Engineer: The target, the S1 motif domain of Rickettsia typhi ribosomal protein bS1, is GTIVKAVVTEIKDDGLVVLLNNKVTGFIKRVELSDEKDEQKPEMFQVDEEIDAKVVSIEKSTGRVLLSVK

The starting nanobody, numbered sequentially, is QVQLQESGGGLVQAGGSLRLSCAASGGAISELNMAWFRQAPGKAREFAAGIFTSVGLIDYEDSVKGRFTISRDNAKNTMYLQMNSLKPEDTAVYYCAAMPATSLFGGSIEKSMSYWGKGTQVTVSS

Co-folded model of the target and the binder:
Amino acid sequence: GTIVKAVVTEIKDDGLVVLLNNKVTGFIKRVELSDEKDEQKPEMFQVDEEIDAKVVSIEKSTGRVLLSVK
Amino acid sequence: QVQLQESGGGLVQAGGSLRLSCAASGGAISELNMAWFRQAPGKAREFAAGIFTSVGLIDYEDSVKGRFTISRDNAKNTMYLQMNSLKPEDTAVYYCAAMPATSLFGGSIEKSMSYWGKGTQVTVSS
């Protein structure tokens, strides 16, 4: 997948809601936040933070883009 | 305005292969998100494989991953689906679908598609 810049818009227990290119909503699951399990914590991030992430799939029922920092 | 025409369907024995083609007119496929959907008898139409130009992704439904390969030839303005190791459960009508790469996904990928082909039948016998 392509590396894109993702801006955090919401911090949830199960991951981060992000915005790609100011128009496409994406999601980074908690387990995809780091290779290190003890760093897989959405609360370590802040709203408006920019993250470089790889597009890994699209959730077909919602059109939501799934990303990973790994 | 974009028109899609599938071809390449047919009858094949289990374990065999087919290659589907989706010829496009009225727009360049390099500017489209495109996908193959399939509908087995009595079932809802479901995503099989897609080239999502807007996010640089090729993605597959889990049951076809490793067996199907989606590709495109921009010079021929045609998308392909190479289907290998076919199983009877792959029997379905296969549809080519597209949306502008600049358009937002407005819900499910299926409902976001603007253009649809008429479908081509694939039948896999045991």
């Amino acid at each position: 997948g392509t590396i894109v810049k993702a801006v955090v818009t919401e911090i949830k227990d199960d991951g981060l809601v992000v915005l790609l290119n100011n128009k496409v909503t994406g999601f980074i699951k908690r387990v995809e936040l780091s290779d290190e399990k003890d760093e897989q914590k959405p609360e370590m991030f802040q709203v408006d933070e920019e993250i470089d992430a790889k597009v890994v799939s699209i959730e077909k029922s919602t059109g939501r883009v799934l990303l990973s920092v790994k | 305005q974009v028109q899609l025409q599938e071809s390449g369907g047919g009858l094949v024995q289990a374990g065999g292969s087919l290659r589907l083609s989706c010829a496009a007119s009225g727009g360049a496929i390099s500017e489209l998100n495109m996908a193959w959907f399939r509908q087995a008898p009595g079932k809802a139409r479901e995503f099989a494989a897609g080239i999502f130009t807007s996010v640089g992704l090729i993605d597959y439904e889990d049951s076809v991953k490793g067996r199907f390969t989606i590709s495109r030839d921009n010079a021929k303005n045609t998308m392909y689906l190479q289907m290998n190791s076919l199983k009877p459960e792959d029997t379905a009508v296969y549809y080519c679908a597209a949306m502008p790469a600049t358009s937002l996904f407005g819900g499910s990928i299926e409902k976001s598609m603007s253009y649809w082909g008429k479908g081509t039948q694939v039948t896999v016998s045991s």

Where do they meet?

Analyst: The binder's CDR2 lies along target Val55 to Ile58, while CDR3 hydrogen-bonds to the backbone around target Lys60 to Gly63. Every structure and outcome here is computed rather than measured.

Engineer: Is leucine 57 to phenylalanine, serine 103 to isoleucine, leucine 104 to valine and glycine 107 to glutamine a downgrade?

Analyst: No, a predicted upgrade, and this candidate becomes the reference. Phe57 adds target Val56 to leucine's contacts, Ile103 reaches target Gly63 and Val65, and Gln107 gains a backbone bond to target Thr62. Val104 gives up target Lys23. Extra hydrophobic burial may help, but the credit is shared.

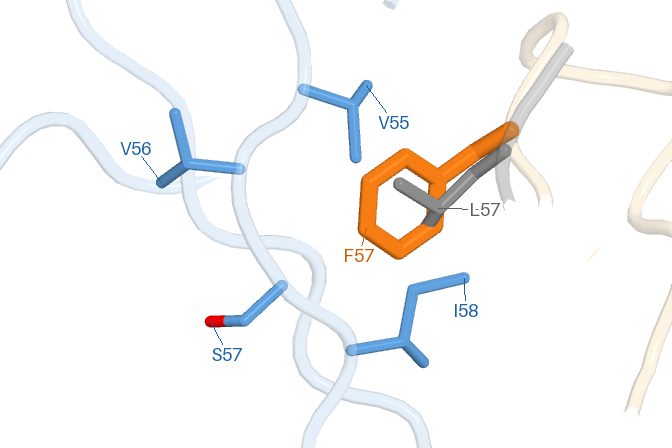
Leucine 57 to phenylalanine by target Val55 to Ile58, with old side chain gray, new orange and target blue. Here and below, any dashes link polar atoms that lie close in one sampled model; a bond that most other predictions lack is treated as absent in the text.

Engineer: Does affinity rise or fall with aspartate 59 to lysine, threonine 102 to glycine, glycine 106 to alanine and glutamine 107 to histidine?

Analyst: Predicted affinity falls sharply. Lys59 replaces the salt bridge to target Lys60 with a like charge, and positions 106 and 107 lose their backbone bonds to target Thr62.

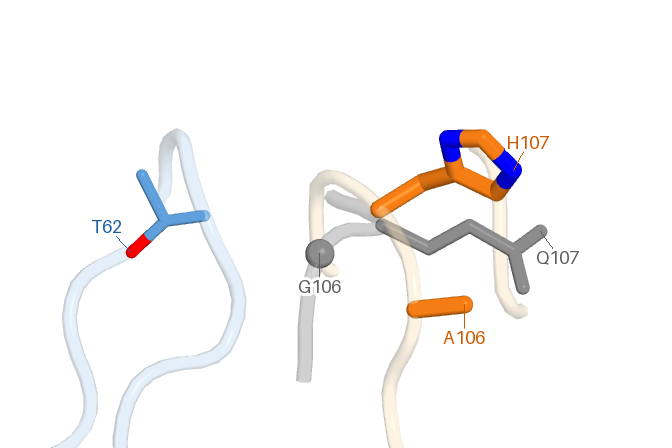
Glutamine 107 to histidine and glycine 106 to alanine by target Thr62.

Engineer: How would you categorise serine 54 to valine, glycine 56 to arginine, phenylalanine 57 to valine and serine 108 to glutamine?

Analyst: Strongly affinity-reducing, by prediction. Phenylalanine spans target Val55 to Ile58, whereas little Val57 reaches only Val55. The other new side chains add almost nothing.

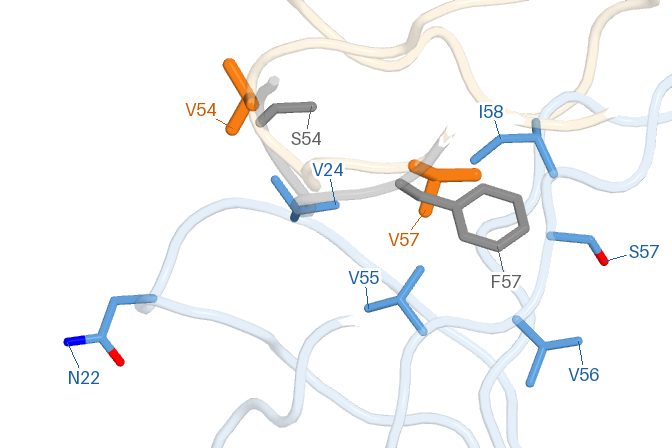
Phenylalanine 57 to valine and serine 54 to valine by target Val24 and Val55 to Ile58.

Engineer: Valine 55 to proline, glycine 56 to lysine, phenylalanine 57 to isoleucine and isoleucine 103 to valine make a better binder. Agree?

Analyst: Disagree; it is predicted to bind worse. Ile57 trades target Val56 for Val65, while the shorter Val103 loses target Val65 and only grazes Gly63.

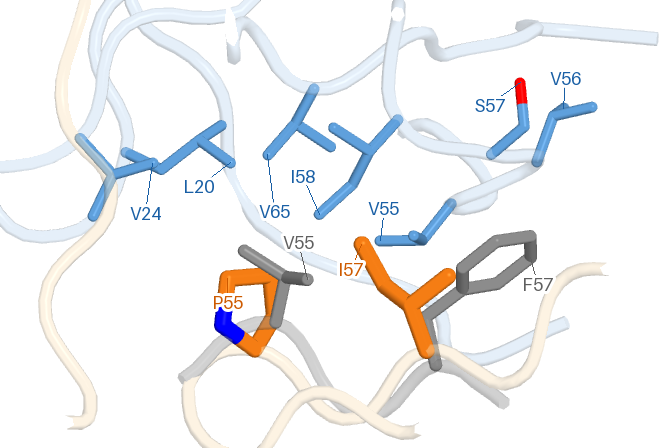
Phenylalanine 57 to isoleucine and valine 55 to proline by target Val55 to Ile58 and Val65.

Engineer: Does serine 54 to alanine strengthen the hold?

Analyst: Yes, predicted binding strengthens, making this the reference. Serine has no steady contact, while Ala54 bonds through its backbone to target Asn21. Dropping the hydroxyl may let the loop settle closer.

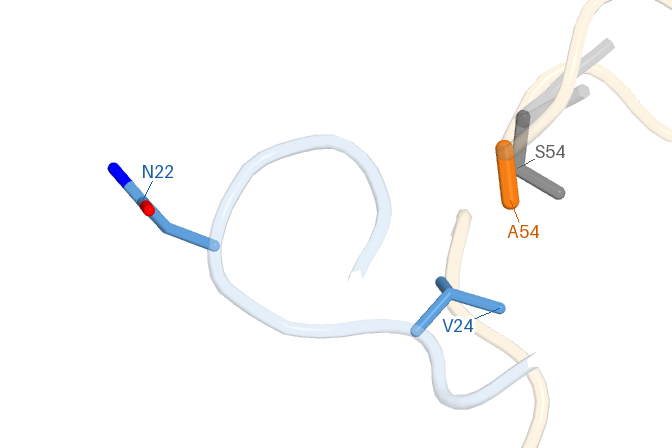
Serine 54 to alanine by target Asn22 and Val24.

Engineer: Is phenylalanine 57 to leucine, alanine 101 to leucine, phenylalanine 105 to isoleucine and serine 108 to aspartate a step down?

Analyst: Yes, a large predicted downgrade. Leu57 keeps the ring's partners, but Leu101 loses the backbone bond to target Lys23, and Ile105 leaves target Thr62 and Arg64.

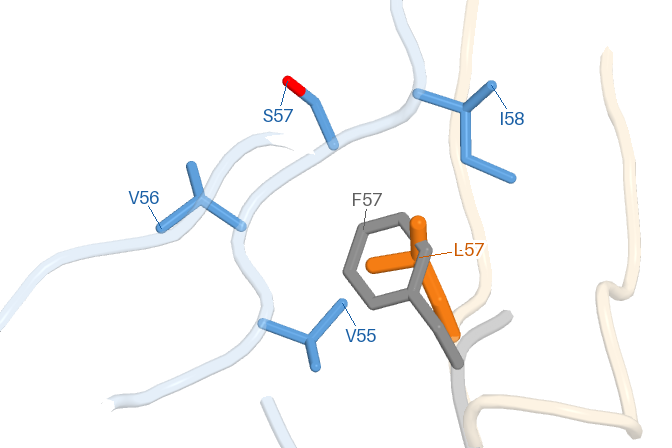
Phenylalanine 57 to leucine by target Val55 to Ile58.

Engineer: Is affinity gained or lost with phenylalanine 57 to leucine, threonine 102 to proline, isoleucine 103 to valine and phenylalanine 105 to glutamine?

Analyst: Lost, in the prediction. Val103 no longer reaches target Val65. Gln105 swaps the ring's packing for hydrogen bonds to the backbone of target Thr25 and Gly63, perhaps a partial compensation.

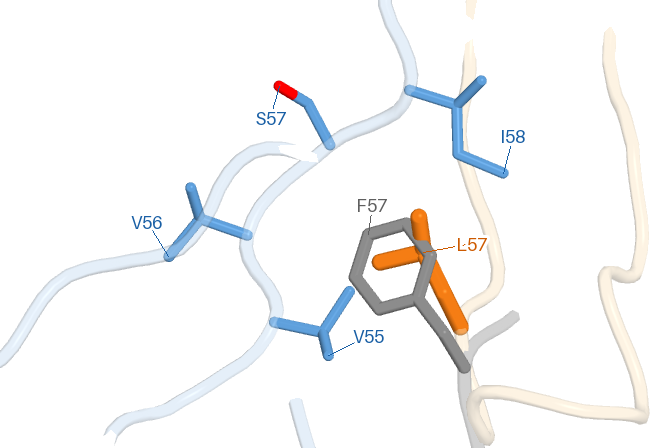
Phenylalanine 57 to leucine along target Val55 to Ile58.

Engineer: How do you class glycine 56 to asparagine, isoleucine 103 to leucine, glycine 106 to leucine and isoleucine 109 to arginine?

Analyst: As severely reducing predicted affinity. No reliable binding arrangement emerges, so there are no new contacts to read. Arginine may be poorly tolerated where Ile109 nestles against target Ile58 and the positive Lys60.

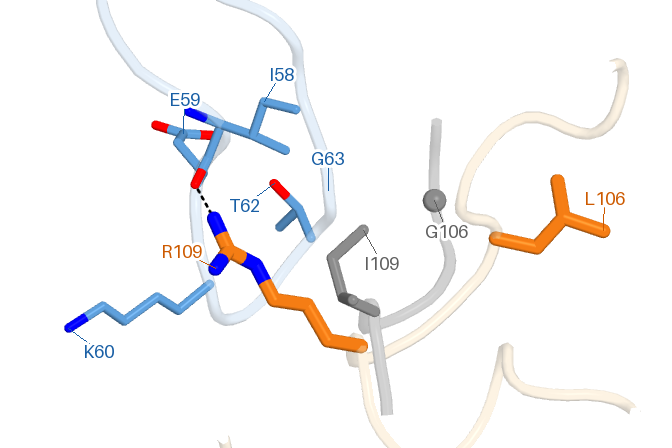
Isoleucine 109 to arginine and glycine 106 to leucine by target Ile58, Lys60 and Thr62.

Engineer: Suppose I claim alanine 28 to threonine, alanine 54 to serine, phenylalanine 57 to leucine and glutamine 107 to glycine improve binding.

Analyst: I disagree; predicted binding is far worse. Ser54 loses the bond to target Asn21, Gly107 loses that to target Thr62, and binder Ile103 leaves its partners.

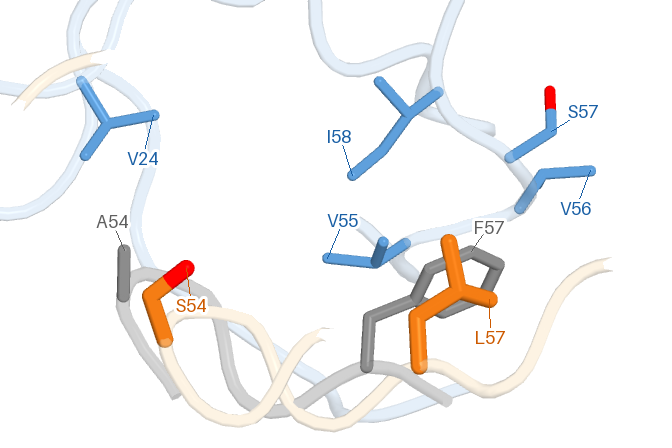
Phenylalanine 57 to leucine and alanine 54 to serine by target Val24 and Val55 to Ile58.

Engineer: Does glutamine 107 to glycine alone tighten the grip?

Analyst: No, predicted binding gets much weaker. The backbone bonds to target Thr62 and Gly63 survive, yet binder Phe105 loses target Thr62 and Arg64. Glycine's flexibility plausibly unsettles the loop.

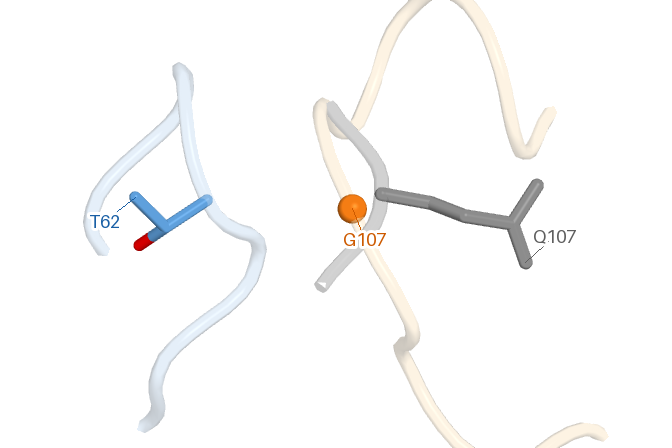
Glutamine 107 to glycine by target Thr62.

Engineer: Should alanine 54 to histidine, alanine 101 to glutamine, threonine 102 to aspartate and serine 108 to threonine count as a downgrade?

Analyst: Yes, a predicted downgrade. His54 rests on target Val24 and Thr108 adds a backbone bond to target Ser61, but the alanines' bonds to target Asn21 and Lys23 disappear.

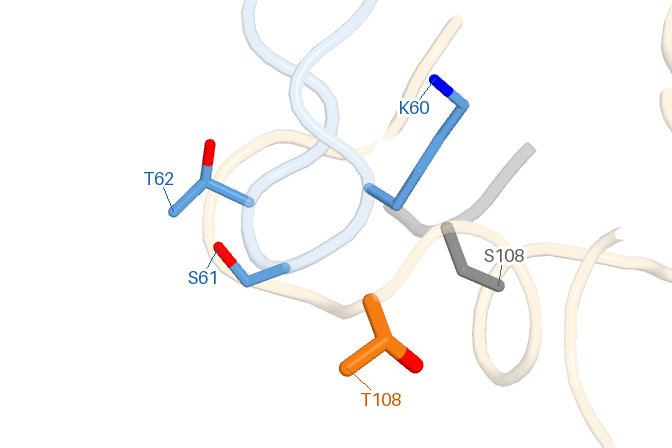
Serine 108 to threonine by target Lys60, Ser61 and Thr62.

Engineer: Which way does affinity move with phenylalanine 57 to leucine, isoleucine 103 to leucine, glycine 106 to threonine and glutamine 107 to glycine?

Analyst: Steeply down, by prediction. Leu57 loses target Val55, and neither Thr106 nor Gly107 bonds to target Thr62. Glycine 107 is already costly alone, so the others' share is unclear.

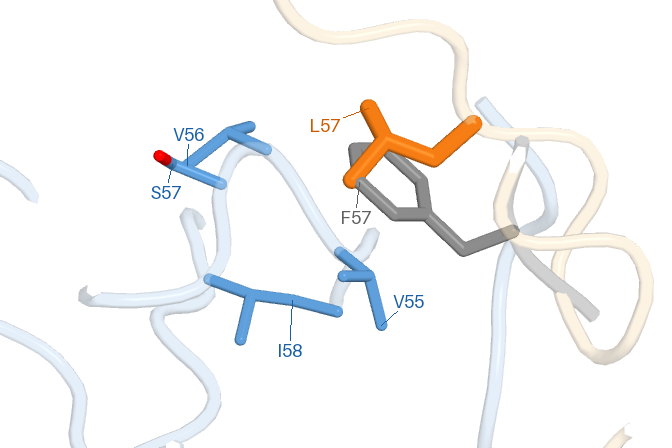
Phenylalanine 57 to leucine beside target Val55 to Ile58.

Engineer: Categorise valine 55 to threonine, aspartate 59 to glutamine, phenylalanine 105 to glutamate and serine 108 to glycine.

Analyst: Predicted to be strongly affinity-reducing. The more polar Thr55 loses target Val24, and Glu105 loses target Thr62. Neutral Gln59 gives up the salt bridge to target Lys60, though binder Glu61 takes it over.

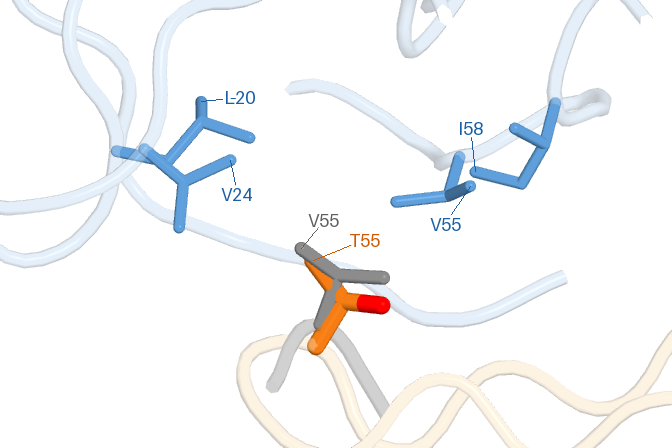
Valine 55 to threonine by target Leu20, Val24, Val55 and Ile58.

Engineer: Alanine 28 to threonine alone gives a better binder. Agree or disagree?

Analyst: Disagree; predicted binding is about equal, so the reference stays. Neither residue at this CDR1 position steadily touches the target.

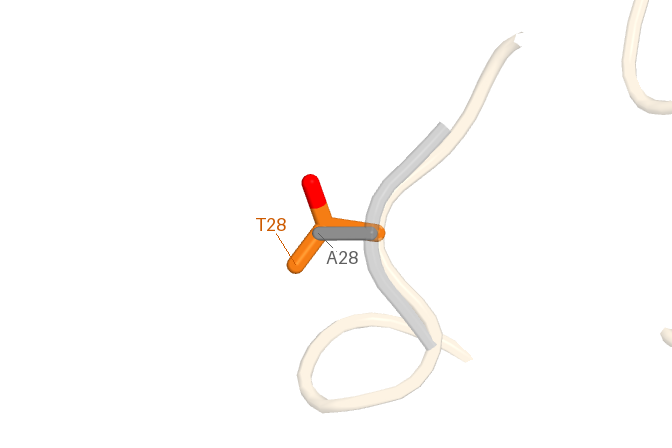
Alanine 28 to threonine, with no target residue close enough to draw.

Engineer: Do phenylalanine 57 to methionine, threonine 102 to tryptophan, isoleucine 103 to glutamate and glutamine 107 to serine strengthen binding?

Analyst: No, predicted binding is far weaker, and no trustworthy complex emerges. Placing a charge where Ile103 meets hydrophobic target Val65 is one possible cause.

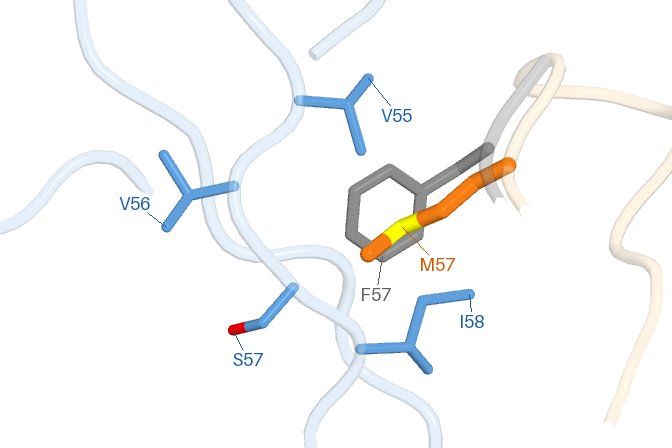
Phenylalanine 57 to methionine by target Val55 to Ile58.

Engineer: Is valine 55 to proline, glycine 56 to leucine, aspartate 59 to serine and phenylalanine 105 to glycine a downgrade?

Analyst: Yes, predictions mark it down. Ser59 cedes the salt bridge with target Lys60 to binder Glu61, and Gly105 only brushes the ring's former partners. Pro55 shifts onto target Val4 and Leu20, perhaps softening the loss.

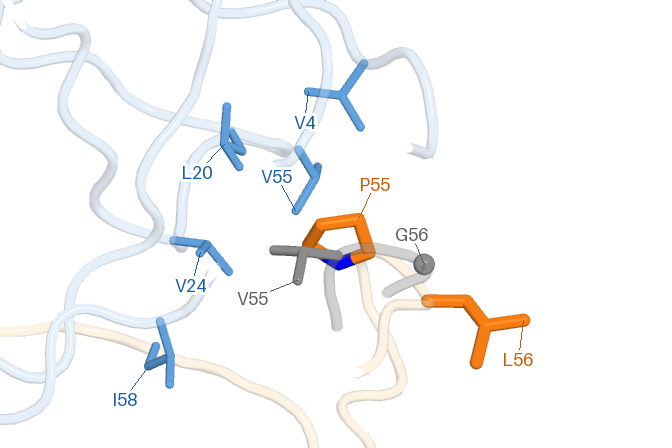
Valine 55 to proline and glycine 56 to leucine by target Val4, Leu20 and Val24.

Engineer: What happens to affinity with phenylalanine 52 to isoleucine, glycine 56 to lysine, isoleucine 103 to leucine and serine 108 to glycine?

Analyst: It is expected to drop heavily. Ile52 keeps target Ile58 but loses Lys60, Lys56 loses the backbone bond to target Thr2, and Leu103 finds no steady partner.

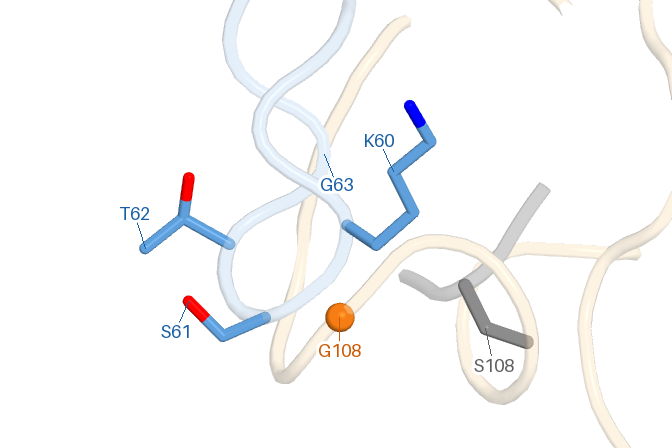
Serine 108 to glycine by target Lys60 to Gly63.

Engineer: And how do you categorise isoleucine 103 to valine alone?

Analyst: Affinity-reducing, as modelled. Both residues touch target Gly63 and Val65, so the contacts don't explain it. Valine, one carbon smaller, may fill the space less well.

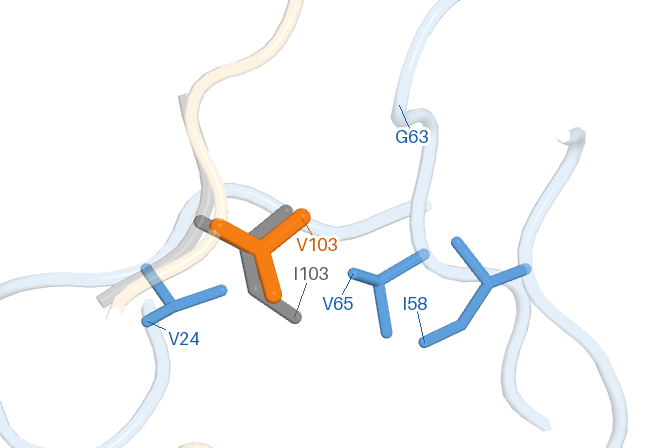
Isoleucine 103 to valine by target Val24, Ile58, Gly63 and Val65.

Engineer: Which design comes out best?

Analyst: The candidate carrying Ala54, Phe57, Ile103, Val104 and Gln107. It is predicted to bind far better than the start, with moderate confidence in its interface: QVQLQESGGGLVQAGGSLRLSCAASGGAISELNMAWFRQAPGKAREFAAGIFTAVGFIDYEDSVKGRFTISRDNAKNTMYLQMNSLKPEDTAVYYCAAMPATIVFGQSIEKSMSYWGKGTQVTVSS

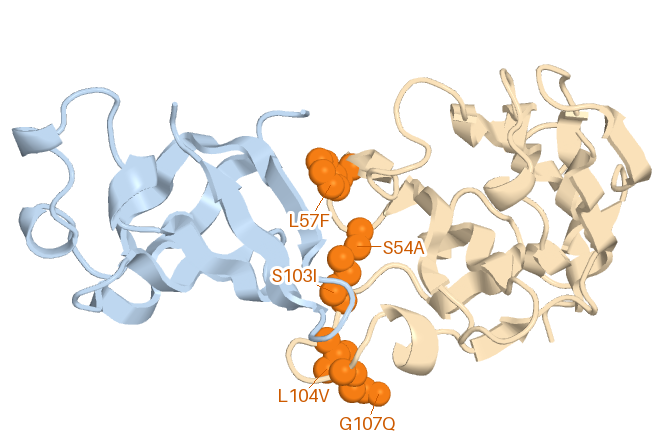
The final complex, target pale blue and binder pale orange, with side chains changed from the start as orange spheres.

Engineer: What does this target want from a binder?

Analyst: The predictions favor hydrophobic cover for its strands and backbone bonds to its loops. Single substitutions support binder alanine over serine at 54, isoleucine over valine at 103 and glutamine over glycine at 107.

Less directly, they favor binder Phe57 across target Val55 to Ile58, Phe105 against target Thr62 and Arg64, and Phe52 and Ile109 against target Ile58 and Lys60, with binder Asp59 balancing that lysine's charge. Small residues at binder positions 56, 101 and 106 appear to suit backbone bonding to target Thr2, Lys23 and Thr62. Avoid shrinking the hydrophobic side chains that carry the interface, putting charges in their place, or crowding those small positions.